Fitting a helical minibinder to a flavin-nucleotide-binding protein-like protein

The site on this flavin-nucleotide-binding protein-like protein posed a problem of mixed chemistry. Its helices exposed alanine, glycine and leucine, which offered shallow nonpolar packing, but among and around them lay charged side chains that are costly to bury without a partner. Nothing was tested at the bench; all structures and effects on binding were model predictions.

Target sequence, possibly one domain of the protein: MSERPGMGDVEYTYTRGMDEGAVDERLAGAETGVLALAVGDDAYAIPVAFHREGERVYFRLAVHEGSEKAASLESTARAAFVVYDTAPPDDSWSIVLRGPIRPAERDLDDATINALFTPLRVFDESIESIEPTVYELAIETVTGRTT

Starting binder: SRILAAAIVKLARQAVDRIEEEGLGPGQRHIKRLLRRLIRIARALSGGERPELDDLIEKLEAALDSDEDKADEIVEYSEAIADLVYDELVDPNQ

Predicted starting complex, target first:
Amino acid sequence: MSERPGMGDVEYTYTRGMDEGAVDERLAGAETGVLALAVGDDAYAIPVAFHREGERVYFRLAVHEGSEKAASLESTARAAFVVYDTAPPDDSWSIVLRGPIRPAERDLDDATINALFTPLRVFDESIESIEPTVYELAIETVTGRTT
Amino acid sequence: SRILAAAIVKLARQAVDRIEEEGLGPGQRHIKRLLRRLIRIARALSGGERPELDDLIEKLEAALDSDEDKADEIVEYSEAIADLVYDELVDPNQ
Repeated sequence: MSERPGMGDVEYTYTRGMDEGAVDERLAGAETGVLALAVGDDAYAIPVAFHREGERVYFRLAVHEGSEKAASLESTARAAFVVYDTAPPDDSWSIVLRGPIRPAERDLDDATINALFTPLRVFDESIESIEPTVYELAIETVTGRTT
Repeated sequence: SRILAAAIVKLARQAVDRIEEEGLGPGQRHIKRLLRRLIRIARALSGGERPELDDLIEKLEAALDSDEDKADEIVEYSEAIADLVYDELVDPNQ
């Protein structure tokens, strides 16, 4: 890719692959993204809070026992997680992470969870029926693009 | 806790490295996001019970909120927060 010219550029925006340091930095600063799950060809995607640590991404999810979300989390062989931001022309990027998702094996106390994740969003359900659970995605592939 | 401390150290070092490489200006939204997240997690780690940490957090936030160029101060306070918190991270008895 050619160098970007200085001030006064024509209004095209090219993207390029994001290096490992830039991916790490963008994930560290972001608080939410979109988690995509699948049962067969039935897609299920939700916005979620996350925290990346090493080769893992952690999600705090509101999961009702027996729900379709719970079944999707158990059945998805390989999830996708998307983090992005758009600030044209020079500050737009996207990152797609792929890997298996499972309940986290790490015990986290409530204070740590509240510090790392945005609060759970509840709608009409009773709080007693909500089972907040931390899940982890093991990162197998990373694709980052940036302007 | 150690996971919060690790997150704080990482955020501070990444923000400092990027400021030293690119500077801090209006178009540096990702650096400001790193710093805002650093402040939030450091406050949670303190819980209002760590006065030295609280003082650094307040100085960092004031520097970040300033309409003047405070890049040197932001680097200084971010590094001080990381150093203070790093001692907790390497102590195997805690």

The binder presented its first two helices to the site. Each variant was made from, and compared with, the best design so far, called the template.

1. Leu4Gln replaced a leucine in the binder's first helix that packed against target Ala115 and Leu116. Predicted affinity was essentially unchanged, and the template was retained. Glutamine kept the Ala115 contact but lost Leu116. Its methylene groups may have supplied enough nonpolar surface to stand in for leucine.

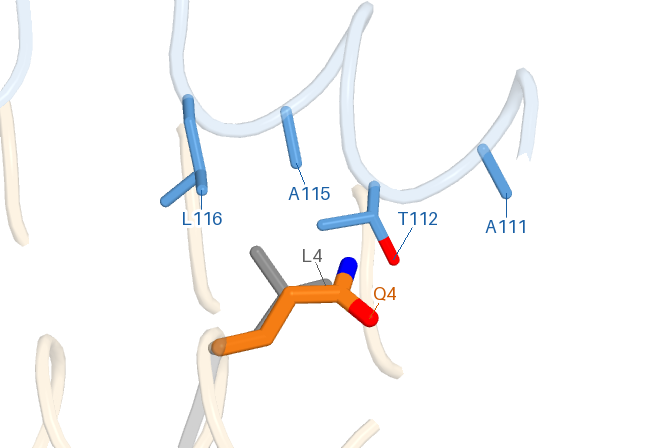
Leu4Gln beside target Thr112, Ala115 and Leu116, with the old side chain gray, the new one orange and target residues blue. In every panel, a dashed line is a polar contact in that particular model; the discussion ignores those that don't recur across predictions.

2. Leu4Ile exchanged the same leucine, lying against target Ala115 and Leu116, for its isomer. The calculation favored this variant, which became the template. Isoleucine held both contacts and added target Thr112, while binder Arg37 gained packing against target Glu31. Branching nearer the backbone probably fitted this shallow helical surface more closely.

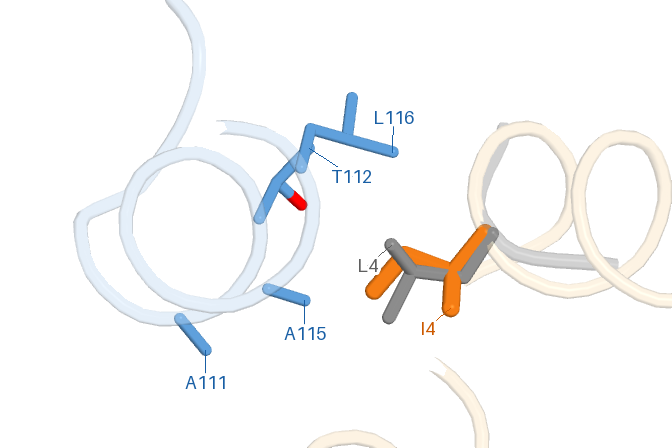
Leu4Ile with target Ala111, Thr112, Ala115 and Leu116.

3. Leu11Asn put an amide in place of a first-helix leucine resting on target Ala28. Predicted affinity fell sharply, and the replacement was dropped. No reliable pose emerged. An alanine methyl group cannot repay an amide for lost hydrogen bonds to water, which may explain the penalty.

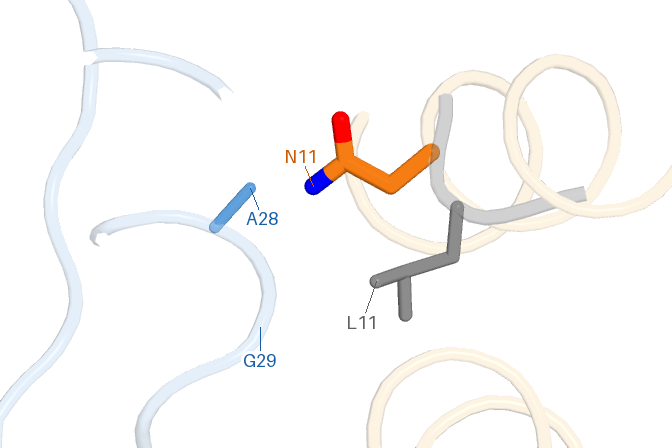
Leu11Asn near target Ala28 and Gly29.

4. Arg37Ser shortened a second-helix residue that hydrogen-bonded to target His51 and the backbone of Ala28 and Leu116, and also lay against Gly29 and Glu31. The variant was strongly disfavored by the calculation and was discarded. The model could not place it with confidence. Serine presumably lacked the reach and the multiple donors with which arginine tied separate parts of the target together.

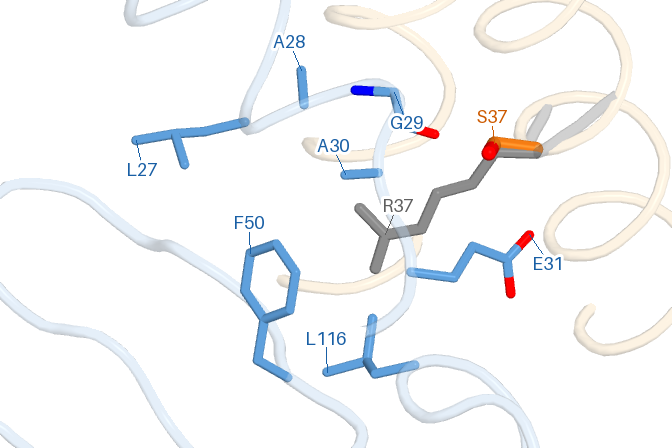
Arg37Ser laid onto the template's pose, with target residues including Ala28, Glu31 and Leu116.

5. Ile3Asp and Ile4Phe were introduced together. Binder Ile3 had touched target Arg106 and Leu116, and Ile4 had touched target Thr112, Ala115 and Leu116. A large decrease in predicted affinity ruled the pair out. The pose was uncertain; a carboxylate beside the target's leucine, an oversized ring, or both could have been responsible.

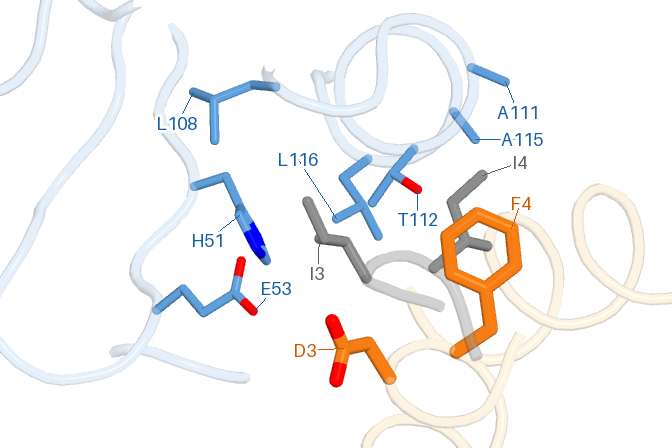
Ile3Asp and Ile4Phe near target Thr112, Ala115 and Leu116.

6. Ile4Asn altered only the binder isoleucine that covered target Thr112, Ala115 and Leu116. The calculation heavily disfavored it, so isoleucine stayed. No dependable pose was found. Polarity alone was an insufficient explanation, since glutamine had been tolerated here. Asparagine has one less methylene and suits helices less well, and either difference may have mattered.

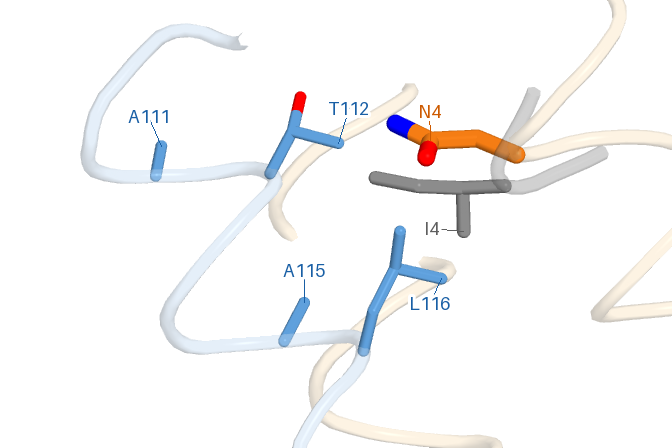
Ile4Asn facing target Ala111, Thr112, Ala115 and Leu116.

7. Leu34Ile changed a second-helix leucine that sat over target Ala28 and Gly29. Predicted affinity increased, and the variant became the template. Isoleucine packed against target Glu25 and Ala28, and binder His30 gained hydrogen bonds to target Glu25 and Arg26. Binder Ile3 moved from target Arg106 and Leu116 to Thr112, while binder Lys10 lost its salt bridge to target Asp24. The altered branching seemed to let the helices settle differently, with a net benefit.

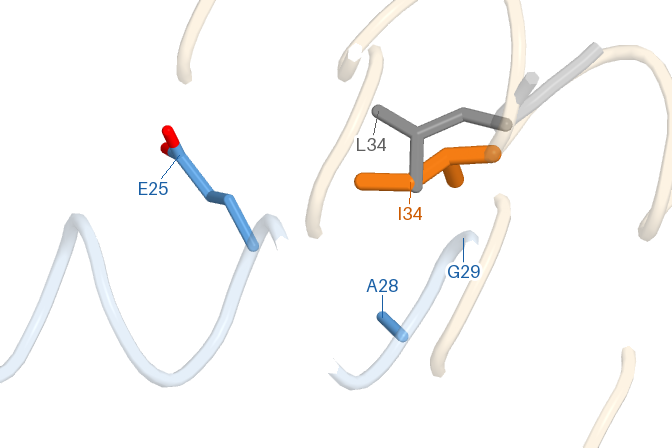
Leu34Ile against target Glu25, Ala28 and Gly29.

8. Arg29Tyr and Arg33His replaced two second-helix arginines. Both formed salt bridges with target Asp85; Arg29 also engaged the side chain and backbone of target Asp91, and Arg33 packed on target Gly29. The calculation showed no clear preference, and the template stood. Tyrosine only grazed Asp85, histidine kept the Gly29 contact, and binder Arg37 lost its hydrogen bond to target Leu116. The salt bridges may have been worth little because water competed for their charges.

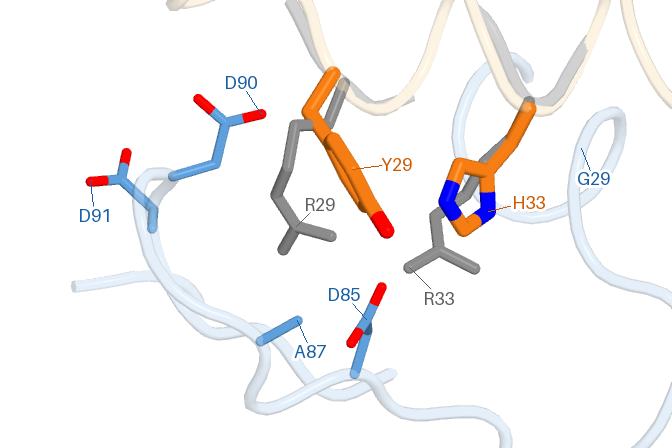
Arg29Tyr and Arg33His near target Gly29, Asp85 and Asp91.

9. Ile4Asn was next combined with Ala7Ser in the first helix. Ile4 had packed against target Thr112 and Ala115, whereas Ala7 scarcely reached target His51 and Leu116. Predicted affinity decreased greatly, and neither replacement was kept. The binder shifted: Asn4 made only faint contact with target His51 and Glu53, and Ser7 hydrogen-bonded to Glu53. That bond apparently could not offset the lost packing, in keeping with the earlier result for Ile4Asn alone.

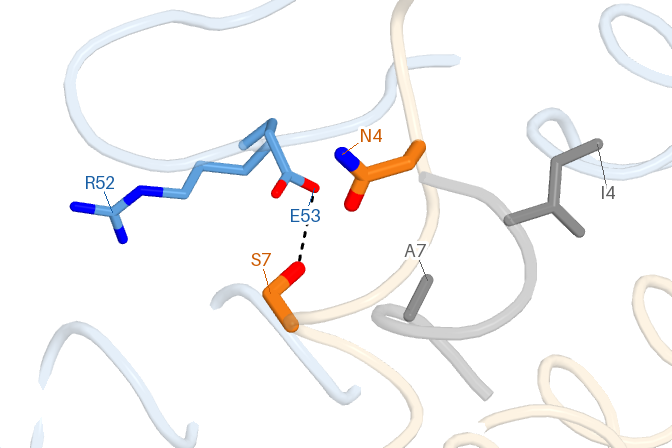
Ile4Asn and Ala7Ser near target Arg52 and Glu53, with the old binder laid onto the new pose.

10. Arg29Ala and Ile34Leu removed the arginine paired with target Asp85 and Asp91 and restored leucine where isoleucine touched target Glu25 and Ala28. This combination was strongly disfavored by the calculation and was rejected. It had no trustworthy pose. Because it differed from variant 2 only by Arg29Ala, the alanine was implicated. Yet tyrosine had served there without salt bridges, alongside His33, so side-chain size may have mattered more than charge.

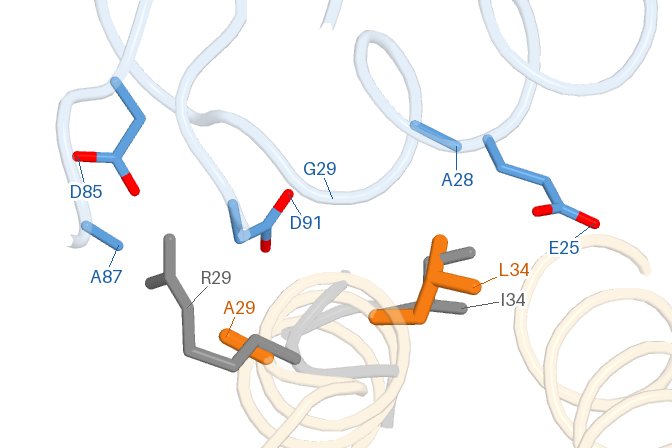
Arg29Ala and Ile34Leu with target Glu25, Ala28, Asp85 and Asp91.

11. Leu11Asn was tried on the current template, where the leucine still lay against target Ala28. Predicted affinity decreased, and leucine was retained. This time a pose was obtained, with asparagine touching Ala28. Binder Ile3 and Ile4 left target Thr112, Ile4 traded target Ala115 for Leu108, and the binder backbone hydrogen-bonded to target His51 and Glu53. The amide appeared to seat the first helix less well than leucine did.

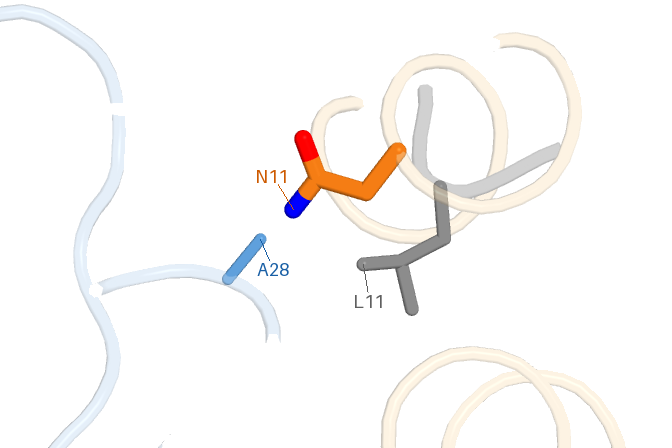
Leu11Asn beside target Ala28.

12. Asp65Asn neutralized a residue in the binder's third helix that had no persistent contact with the target. Predicted affinity held level, leaving the template as it was. Asparagine likewise made no lasting contact, so the charge was probably too remote to matter.

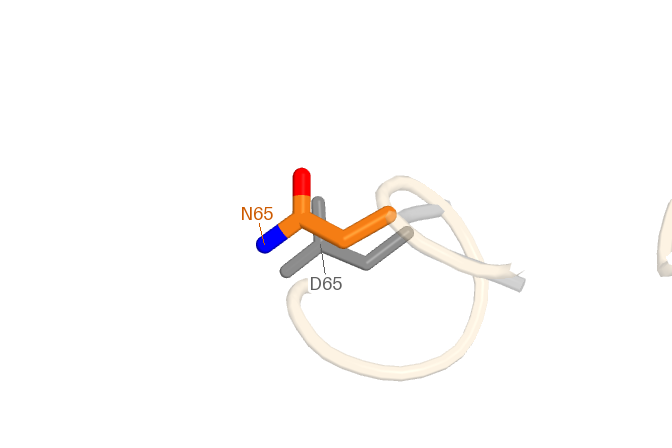
Asp65Asn, with no target residue close enough to be drawn.

13. Ile31Phe and Arg40Leu both fell in the second helix. Ile31 had just brushed target Glu25, while Arg40 formed a salt bridge with target Glu31 and a hydrogen bond to the backbone of target Ala115. The pair brought a steep decrease in predicted affinity and was set aside. The model found no convincing pose. Leucine could make neither of arginine's polar bonds, but phenylalanine might also have disturbed the helices, and the effects were not separated.

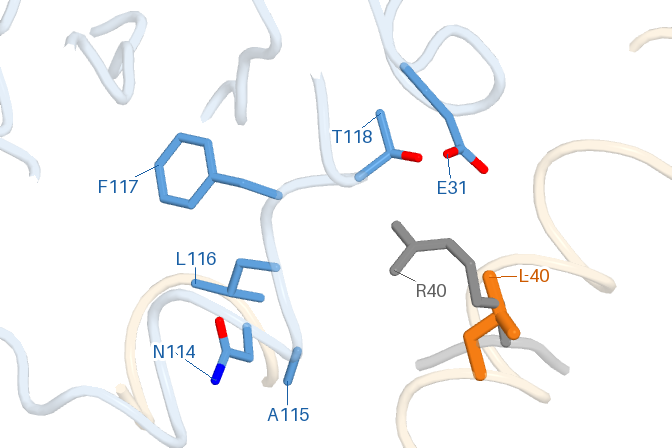
Arg40Leu laid onto the template's pose, near target Glu31, Ala115 and Leu116.

14. Ile3Phe and Ile4Trp enlarged two binder residues that touched target Thr112, with Ile4 also touching Ala115. The calculation disfavored them by a wide margin, and both isoleucines stayed. Phenylalanine reached target His51, Glu53, Thr112 and Leu116, and tryptophan lay on target Ala111 and Ala115. These contacts did not explain the decrease, although bulky rings may have hindered close approach of the helices.

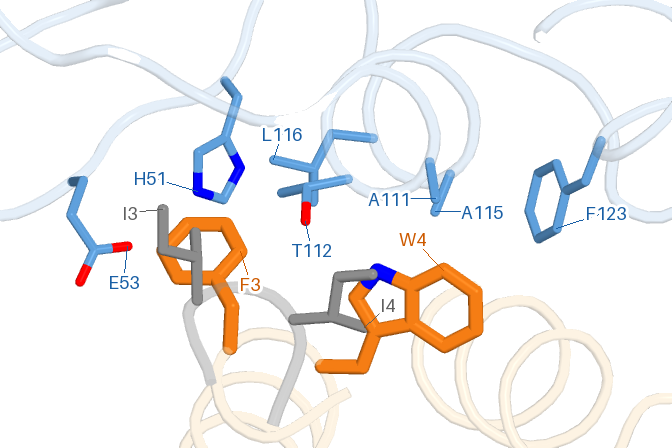
Ile3Phe and Ile4Trp among target His51, Glu53, Ala111, Thr112, Ala115 and Leu116.

15. Gln14Ile and Ile34Val changed one residue in each contacting helix. Gln14 had only skimmed target Asp24, Glu25 and Ala28, and Ile34 had packed against target Glu25 and Ala28. Predicted affinity rose, and both replacements were adopted. Ile14 packed against Glu25, while Val34 covered Ala28 and Gly29. The two may have shared this helical face more snugly, but neither could be credited alone.

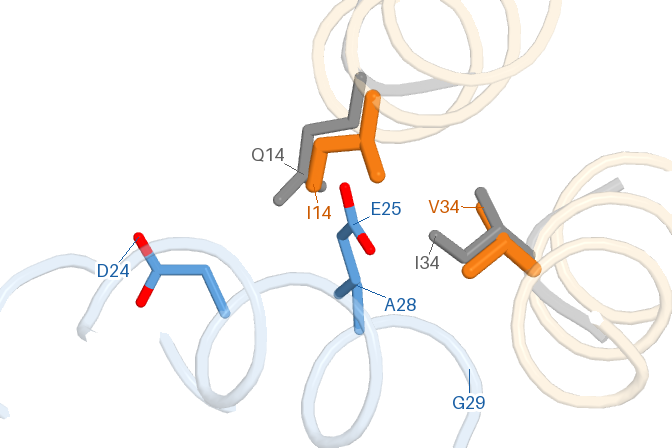
Gln14Ile and Ile34Val facing target Asp24, Glu25, Ala28 and Gly29.

Variant 15 was the best design overall. It differed from the start by Leu4Ile, Gln14Ile and Leu34Val, had a confidently modelled interface, and was strongly favored over the starting binder by the calculation.

Final binder: SRIIAAAIVKLARIAVDRIEEEGLGPGQRHIKRVLRRLIRIARALSGGERPELDDLIEKLEAALDSDEDKADEIVEYSEAIADLVYDELVDPNQ

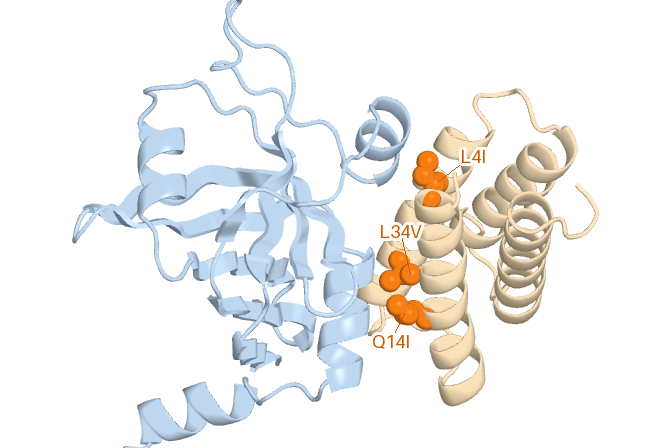
The final complex, with the target pale blue, the binder pale orange and side chains that differ from the start shown as orange spheres.

The predictions favored compact aliphatic side chains against the target's shallow helical surfaces: isoleucine at binder position 4 for target Thr112 and Ala115, leucine at 11 for target Ala28, and a β-branched residue at 34 near target Ala28 and Gly29. Valine at 34 was favored together with isoleucine at 14, which faced target Glu25. The predictions also supported arginine at binder position 37, linking target His51 to the backbone of Ala28 and Leu116, and less certainly arginine at 40 opposite target Glu31. The salt bridges from binder positions 29 and 33 appeared dispensable, although alanine at 29 was disfavored. The other choices to avoid, by the calculation, were asparagine at binder position 4 or 11, serine at 37, and the tested pairs that put an aromatic ring at 4 with aspartate or a second ring at 3.